# Tuning an antibody against a PilZ domain protein

The target was a PilZ domain-containing protein from an Acidobacteriota bacterium. The site spanned several strands and their neighboring loops, a surface mixing charged and hydrophobic side chains.

Target sequence: MQERRTANRVRLNLRTRWETLMTQGRGTISDLSSTGCFVLSGGEVNPGELTRLEIHLPEGVASLWGEVVYSIAEMGFAIRFKFASASERRALNRLLESSTER

Starting antibody Fv: VH: EVQLVESGGGVVQPGGSLRLSCAVSGFTFSDRAMHWVRQAPGKGLDWVSLITGTMKSKYYADSVKGRFTISRDSSKNSLYLQMNSLRTEDTALYYCAKNERNDEHRTKRFDIIWGQGTMVTVSS VL: DIQMTQSPSSLSASVGDRVTITCRASQSVGRNLNWYQQKPGKAPKLLIYVASKLASGVPSRFSGSGSGTDFTLTISSLQPEDFATYYCQQLYFMQVTFGPGTKVDIK

A model of the two together, with the target as the first chain:
């Protein structure tokens, strides 16, 4: 399948709050890339749901949209980012650049 | 059982203001999303606004942006819709709705609980 | 804005019939689509969320399918209590839009 280039993943433990219209939770973001991440959380989500993610950084909170790709009960779920604006894409790119320096 | 009761509707002239209230009673999770949805007589459903449960983010239909404000007071278990600069096309029955979770036979399922609505009529 | 259409706008059917209602979005909404039932004088009732999941208390004769732009609600064997108007609702990026509705009448 050749829909996109696979982006480099950075293994991070960033705290997050997340919500869909139907549910919400807290968790930790891991395997972050320019196209997606995995959210470690016990909350239940369904593939195809749109999720709002708040990523908690020392300098503030970054907010991103993502669509659930798959979930693993009791462990977490994978997100593909859906950018509503260019500024959201730039915010993610800045986060990835900051994380690779650490 | 969770119940939603809307109030504050009435008859108002174009350009006027009204404040709708939705009182939530019964056991419910306080951090679930809530909605305002309207329906003009004989017409379909028209989404107006929502406020999310955790982040308290507010969203509006384009037709009401800048005129309507959704708010929520968790201490009073109430949802509000402040409606300013009302127009004749705002005439409708206004429903309050709340997302809920039900556990059925060890299965978590979602539901939406609705009130019975409060009528808003905007006419000269 | 995402425009929603439904087909047919109305239909007549008999108890026991299989009924299919379609909903189309003007751009992809993924699986962010709900279905509602509304009877005259009553508030709407959620039937289906995330395109295919049954809401609380909804009988298994109701099913939903689709993703992207095209979605279907199916009632496998119509019952007397199913005569109502059915609405789809997209909720992509919290930009919520209802479809215009499909009225299901008794034949």
């Amino acid at each position: 399948m050749q829909e996109r280039r696979t982006a480099n993943r950075v293994r991070l433990n960033l705290r997050t709050r997340w919500e869909t219209l139907m549910t919400q939770g807290r968790g930790t973001i891991s395997d972050l890339s320019s196209t997606g991440c995995f959210v470690l959380s016990g909350g239940e989500v369904n593939p195809g749901e749109l999720t709002r993610l708040e990523i908690h950084l020392p300098e503030g909170v970054a907010s991103l949209w993502g669509e659930v790709v798959y979930s693993i009960a009791e462990m977490g779920f994978a997100i593909r980012f859906k950018f509503a604006s260019a500024s959201e894409r730039r915010a993610l790119n800045r986060l990835l650049e900051s994380s690779t320096e650490r | 059982e969770v119940q939603l009761v809307e109030s504050g509707g009435g008859v108002v002239q174009p350009g006027g203001s009204l404040r709708l209230s939705c009182a939530v009673s019964g056991f419910t999770f306080s951090d679930r999303a809530m909605h305002w949805v309207r329906q003009a007589p004989g017409k379909g459903l028209d989404w107006v606004s929502l406020i999310t449960g955790t982040m308290k983010s507010k969203y509006y239909a384009d037709s009401v942006k800048g005129r309507f404000t959704i708010s929520r007071d968790s201490s009073k278990n109430s949802l509000y819709l402040q409606m300013n600069s009302l127009r004749t096309e705002d005439t409708a029955l206004y429903y309050c709705a709340k997302n809920e979770r039900n556990d059925e036979h060890r299965t978590k399922r979602f539901d939406i609980i609705w009130g019975q609505g409060t009528m808003v009529t905007v006419s000269s | 804005d995402i425009q929603m259409t439904q087909s047919p706008s109305s239909l007549s059917a008999s108890v026991g019939d299989r009924v299919t209602i379609t909903c189309r979005a003007s751009q992809s909404v993924g699986r962010n689509l709900n279905w509602y039932q509304q009877k005259p004088g009553k508030a709407p009732k959620l039937l289906i969320y995330v395109a295919s999941k049954l809401a609380s208390g909804v009988p298994s004769r109701f099913s939903g399918s689709g993703s992207g732009t095209d979605f279907t609600l199916t009632i496998s064997s119509l019952q007397p209590e199913d005569f109502a108007t059915y609405y789809c609702q997209q909720l992509y990026f919290m930009q919520v839009t209802f479809g215009p509705g499909t009225k299901v009448d008794i034949k």

Residues are numbered sequentially along VH, VL and the target, not by an antibody scheme. All structures and binding outcomes here were computed, not measured. Each variant was built on the best design so far, called the working design.

## Variant 1

VL Phe93 to Glu replaced a CDR-L3 ring that rested against target Leu50, Trp65 and Lys82. Predicted affinity fell. The glutamate only grazed Leu50 and Lys82 and lost Trp65, suggesting that a carboxylate was a poor substitute on this largely nonpolar patch, even beside a lysine.

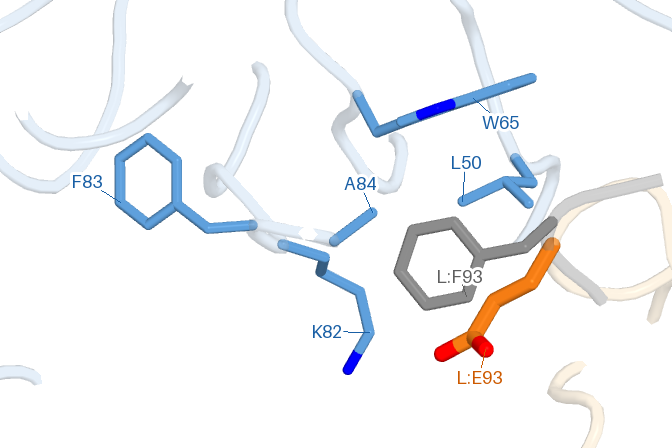
VL Phe93 (gray) to Glu (orange), with target residues including Leu50, Trp65 and Lys82 in blue. These views use one predicted model apiece and draw its polar contacts as dashes; only those that persist from model to model count as bonds in the text.

## Variant 2

VH Met55 to Phe was paired with VH Phe110 to Tyr. Met55, in CDR-H2, touched target Trp18, Glu19, Arg52 and Glu54, while Phe110, in CDR-H3, touched target Met22 and Thr23. The modelled interaction got stronger, and both substitutions entered the working design.

Phe55 kept the old contacts and added target Arg17. Tyr110 gave up Thr23 but hydrogen-bonded to target Glu49. The broader side chain, the new hydroxyl or both could have helped.

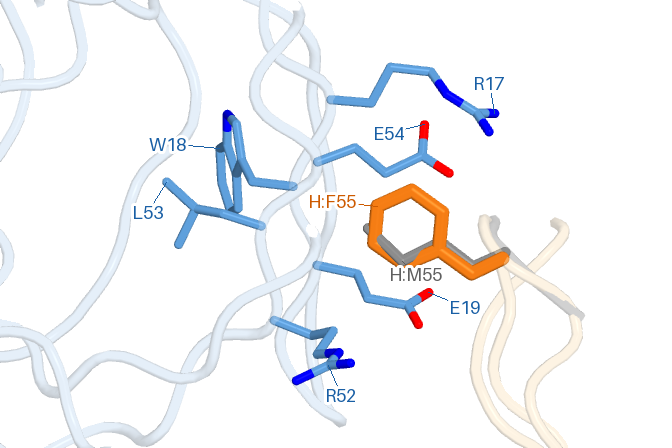
VH Met55 to Phe beside target Arg17, Trp18, Glu19, Arg52 and Glu54.

## Variant 3

VH Gly53 to Asp came with VH Arg101 to Trp. The CDR-H2 glycine brushed target Glu19, and the CDR-H3 arginine brushed target Thr23 and Glu44. The pair was predicted to be harmful. Asp53 hydrogen-bonded to target Gln24, but Trp101 found no lasting partner. Adding negative charge and removing positive charge near target glutamates may have cost more than that bond returned.

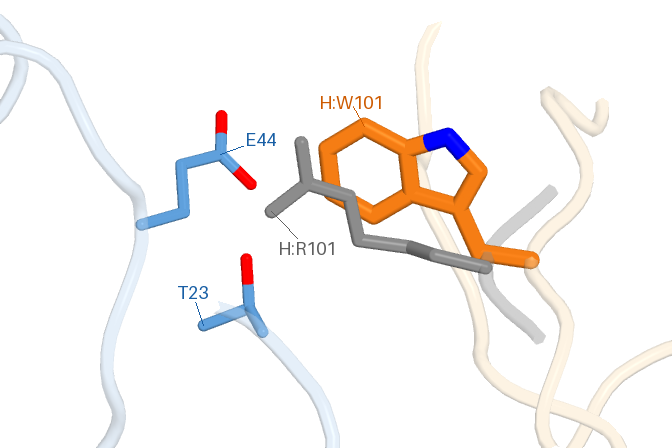
VH Arg101 to Trp, with target Thr23 and Glu44.

## Variant 4

VH Ser30 to Glu changed a CDR-H1 residue with no consistent target contact. Predicted affinity stayed about level, and the substitution was not kept. The glutamate just reached target Gln24, probably too peripheral a contact to matter.

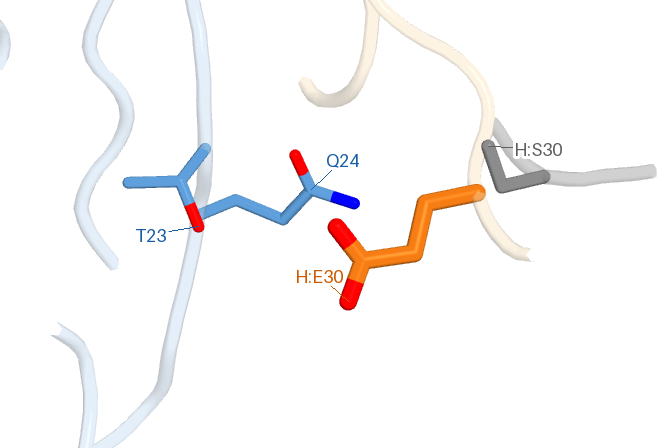
VH Ser30 to Glu near target Thr23 and Gln24.

## Variant 5

VH Thr52 to Glu altered a CDR-H2 residue that lay against target Glu19 and hydrogen-bonded to it. This was predicted to destabilize the complex. Glu52 formed a salt bridge with target Arg52 but also sat close to Glu19. Trading a hydrogen bond for like-charge repulsion likely outweighed the new bridge.

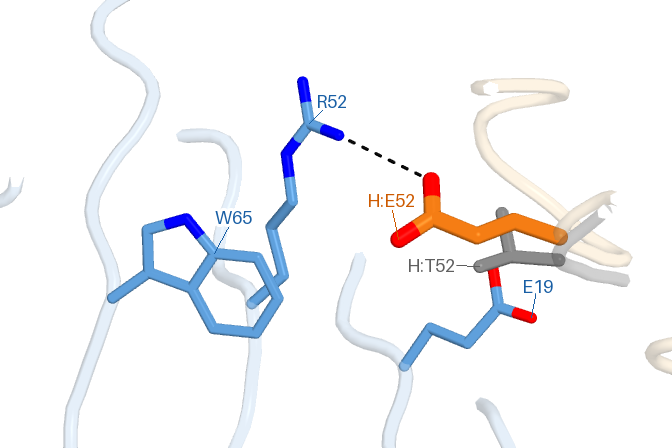
VH Thr52 to Glu, with target Glu19, Arg52 and Trp65.

## Variant 6

VH Gly53 to Leu was combined with VL Tyr92 to Thr in CDR-L3. The old residues lightly touched target Glu19 and Leu50, respectively. Predicted affinity fell sharply. Leu53 met target Gln24 and Thr92 still skimmed Leu50, so the contacts did not explain the drop. Either substitution might have disturbed its loop's shape.

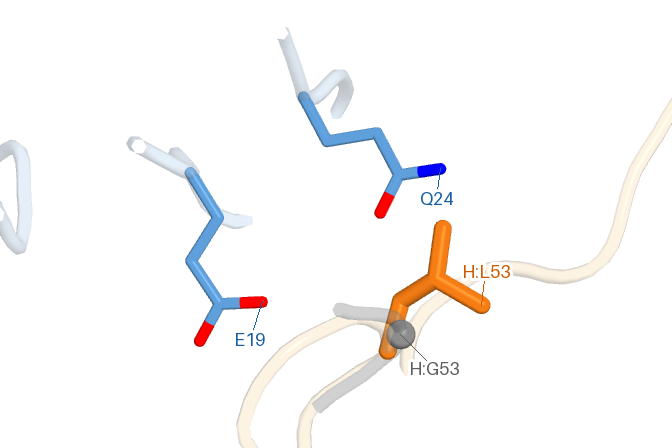
VH Gly53 to Leu beside target Glu19 and Gln24.

## Variant 7

VH Tyr110 to Trp enlarged a ring that contacted target Met22 and hydrogen-bonded to target Glu49. The swap was predicted to be harmless but no improvement, so tyrosine stayed. Tryptophan lay against both residues without that bond, suggesting that a larger aromatic surface could stand in for it.

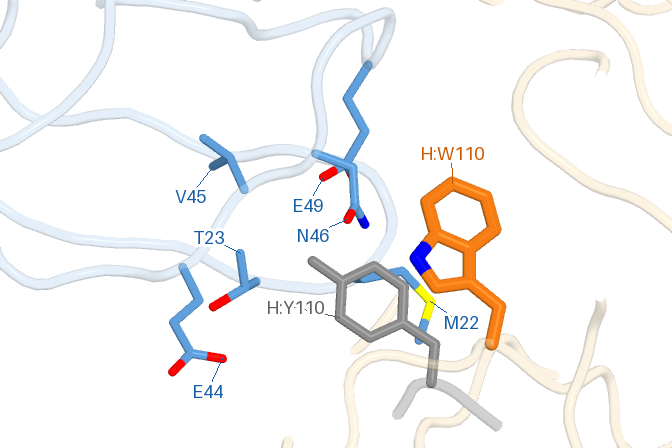
VH Tyr110 to Trp, with target Met22, Asn46 and Glu49.

## Variant 8

VH Thr54 to Leu changed a CDR-H2 residue that touched target Glu19 and Gln24 and made a backbone hydrogen bond to Glu19. Predicted affinity rose, and leucine joined the working design. The contacts were unchanged and offered no clear explanation, though leucine may have covered the nonpolar parts of those side chains better.

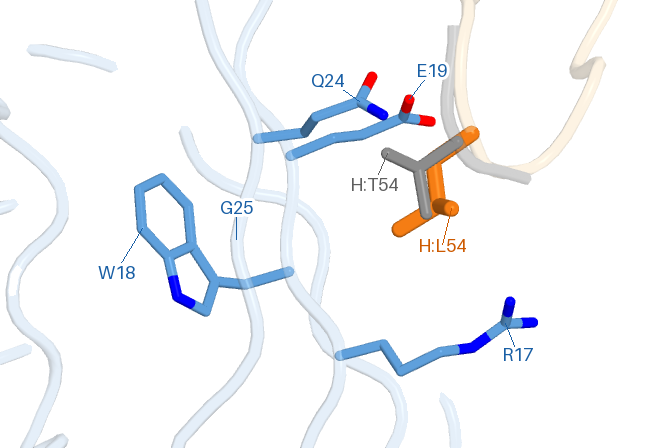
VH Thr54 to Leu near target Arg17, Glu19 and Gln24.

## Variant 9

VH Phe55 to Trp accompanied VL Phe93 to Ala. Phe55 covered the patch around target Trp18 and Glu19, while Phe93 met target Trp65 and Lys82. The modelled interaction got much weaker. Trp55 kept the same partners, but Ala93 only grazed target Leu50. Losing the VL ring was a plausible cause, as in variant 1, though tryptophan's bulk may have contributed.

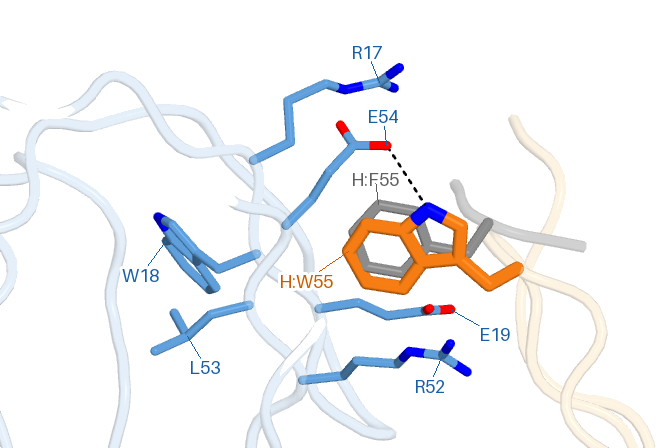
VH Phe55 to Trp, with target Arg17, Trp18, Glu19, Arg52 and Glu54.

## Variant 10

VL Gly30 to Tyr put a ring at a CDR-L1 position that made no regular target contact. Predicted affinity declined. Tyrosine reached target Pro47 and Gly48, so the contacts alone did not account for the result. The loop may have depended on glycine's backbone freedom.

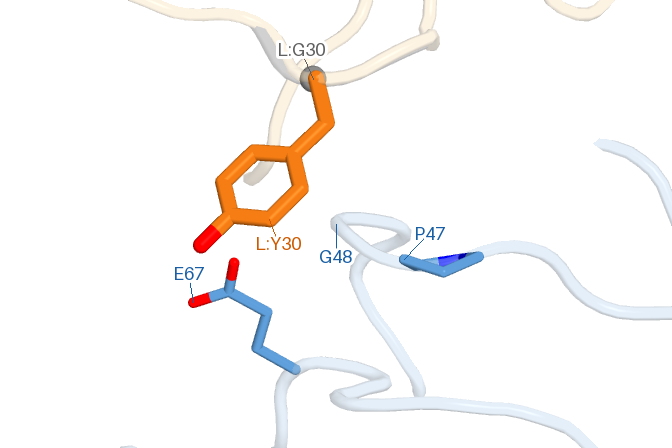
VL Gly30 to Tyr near target Pro47, Gly48 and Glu67, with the old binder overlaid on the new pose.

## Variant 11

VH Arg32 to His in CDR-H1 was joined by VH Leu50 to Phe in CDR-H2. The arginine skimmed target Met22 and Thr23, and the leucine skimmed target Leu21. Together the substitutions were predicted to destabilize the complex.

His32 met target Gln24 and Phe50 pressed against Leu21, but the pose shifted. VL Phe93 lost target Trp65 and VL Met94 lost Leu21, so the local gains apparently came at VL's expense.

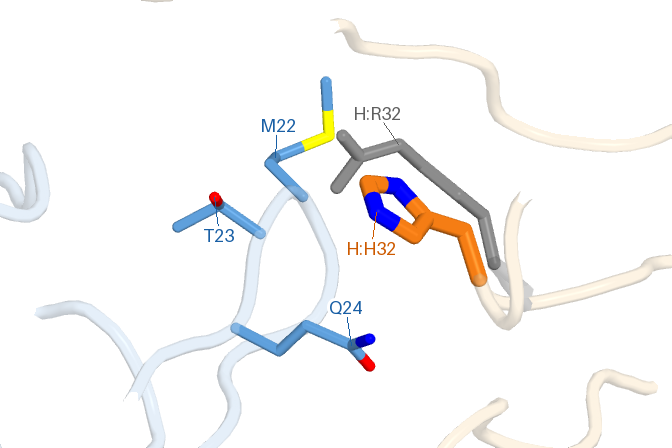
VH Arg32 to His beside target Met22, Thr23 and Gln24.

## Variant 12

VH Thr52 to Ala and VH Gly53 to Glu changed adjacent residues. Thr52 hydrogen-bonded to target Glu19, while Gly53 lightly touched target Glu19 and Gln24. Predicted affinity dropped steeply. The antibody could not be placed reliably, leaving its contacts unknown. Removing a hydrogen bond donor while adding an acid near Glu19 was one possible cause.

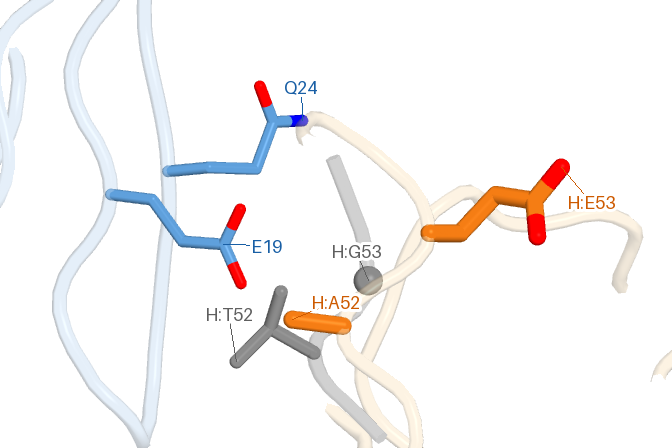
VH Thr52 to Ala and VH Gly53 to Glu, with target Glu19 and Gln24.

## Variant 13

VL Leu91 to Lys replaced a CDR-L3 residue in faint contact with target Leu21. The modelled interaction weakened. Lysine made fuller contact with Leu21, and other contacts appeared elsewhere, but shielding a charge from water beside a hydrophobic residue probably carried a penalty.

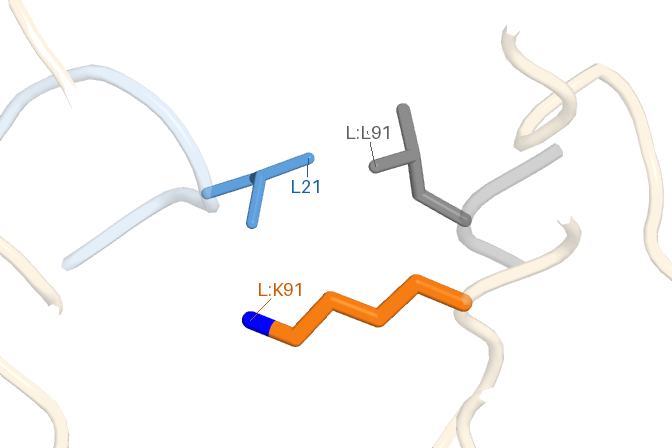
VL Leu91 to Lys next to target Leu21.

## Variant 14

VH Lys108 to Arg in CDR-H3 was paired with VL Met94 to Tyr in CDR-L3. The lysine grazed target Glu44, and the methionine lay against target Leu21 and Trp65. The pair was predicted to be helpful, and both were carried forward.

Arg108 formed a salt bridge with Glu44. Tyr94 kept methionine's partners, added target Leu50 and hydrogen-bonded to its backbone. This variant alone could not separate their effects.

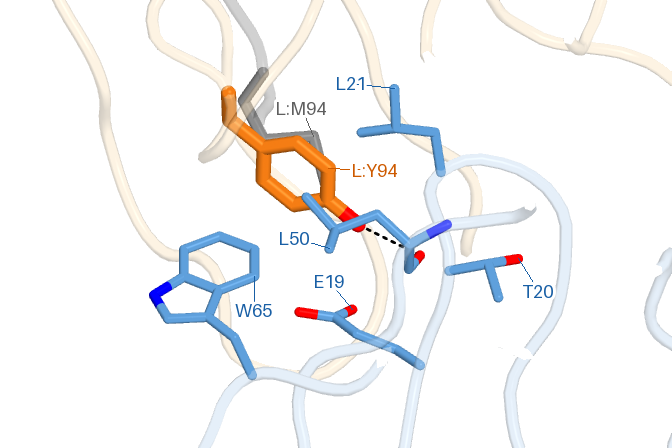
VL Met94 to Tyr among target Leu21, Leu50 and Trp65.

## Variant 15

VH Arg108 to Lys reverted the residue bridging to target Glu44, leaving VL Tyr94 in place. Predicted affinity hardly moved, and the working design kept arginine. Lysine now made the same salt bridge, so either cation appeared adequate. That pointed to Tyr94 as the main source of the previous gain.

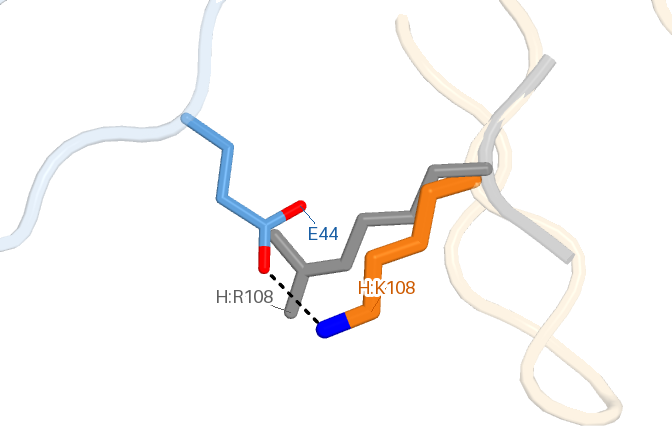
VH Arg108 to Lys beside target Glu44.

## Variant 16

VL Asn32 to Tyr came with VL Phe93 to Val. Asn32, in CDR-L1, brushed target Gly48, Glu49 and Leu50, while Phe93 contacted target Trp65, Lys82, Phe83 and Ala84. The combination was predicted to be very harmful.

Tyr32 made closer contacts and hydrogen-bonded to target Glu67, but Val93 reached only Leu50 and Trp65. VH also lost hydrogen bonds to target Glu19, Leu21 and Asn46. Both the missing ring and the added bulk may have unsettled the interface.

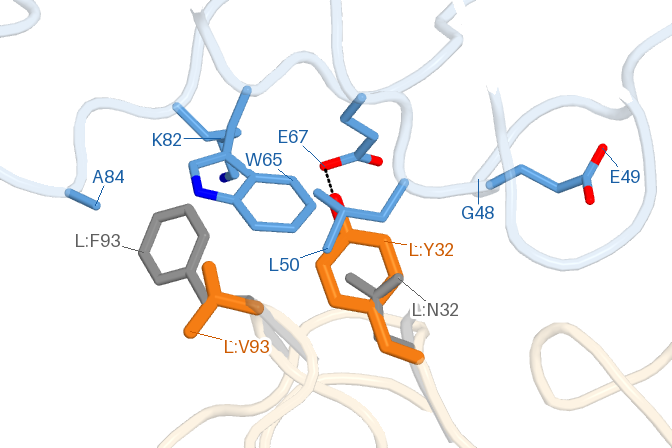
VL Asn32 to Tyr and VL Phe93 to Val, with target Leu50, Trp65, Glu67 and Lys82.

## Variant 17

VH Phe55 to Ile was combined with VH Tyr110 to Lys. Phe55 spanned target Arg17, Trp18, Glu19, Arg52 and Glu54. Tyr110 touched target Met22 and hydrogen-bonded to target Asn46 and Glu49. Predicted affinity fell. Ile55 lost Arg17 and Trp18, and Lys110 retained only Met22, so reduced coverage at either position could have been responsible.

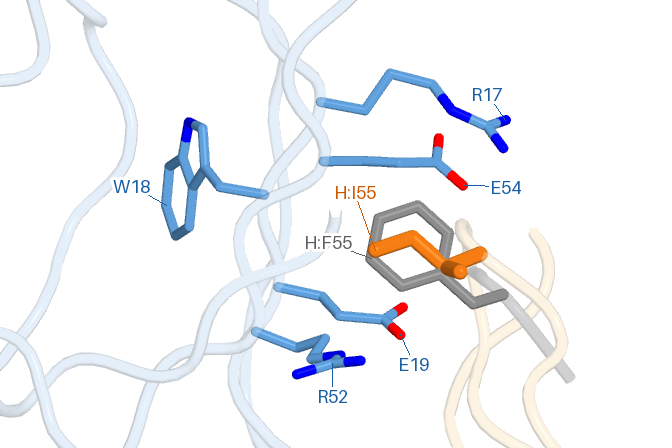
VH Phe55 to Ile, with target Arg17, Trp18, Glu19, Arg52 and Glu54.

## What this target wants

The best design carried VH Thr54 to Leu, Met55 to Phe, Lys108 to Arg and Phe110 to Tyr, plus VL Met94 to Tyr. Its predicted binding was far stronger than the starting design's, and its interface was modelled with confidence.

Final design: VH: EVQLVESGGGVVQPGGSLRLSCAVSGFTFSDRAMHWVRQAPGKGLDWVSLITGLFKSKYYADSVKGRFTISRDSSKNSLYLQMNSLRTEDTALYYCAKNERNDEHRTRRYDIIWGQGTMVTVSS VL: DIQMTQSPSSLSASVGDRVTITCRASQSVGRNLNWYQQKPGKAPKLLIYVASKLASGVPSRFSGSGSGTDFTLTISSLQPEDFATYYCQQLYFYQVTFGPGTKVDIK

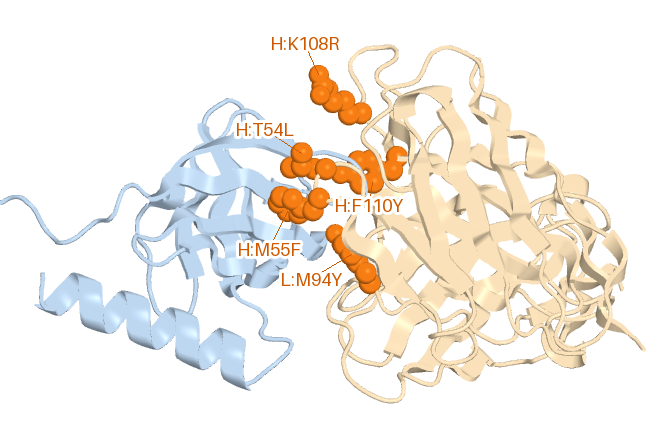
The final complex, with the target pale blue, the binder pale orange and the substituted side chains as orange spheres.

Around target Glu19, the predictions favored a CDR-H2 loop offering hydrogen bonds from VH Thr52 and the following backbone, with leucine at VH 54 and phenylalanine at VH 55. Phe55 was never tested alone. Neither was VH Gly53, though every variant replacing it fared worse.

Over target Leu21, Leu50 and Trp65, they favored aromatic rings from CDR-L3: VL Phe93 for nonpolar coverage and VL Tyr94 for coverage plus a hydrogen bond to the target backbone. In CDR-H3, tyrosine or tryptophan suited VH 110 beside target Met22 and Glu49, and lysine or arginine suited VH 108 opposite target Glu44.

The predictions argued against acids close to target Glu19, lysine at VL 91, tyrosine at VL 30, and small or charged residues at VL 93. Extra contacts alone were a poor guide: the favored designs fitted larger, mostly nonpolar side chains into positions already touching the target while preserving the hydrogen bonds to its Glu19.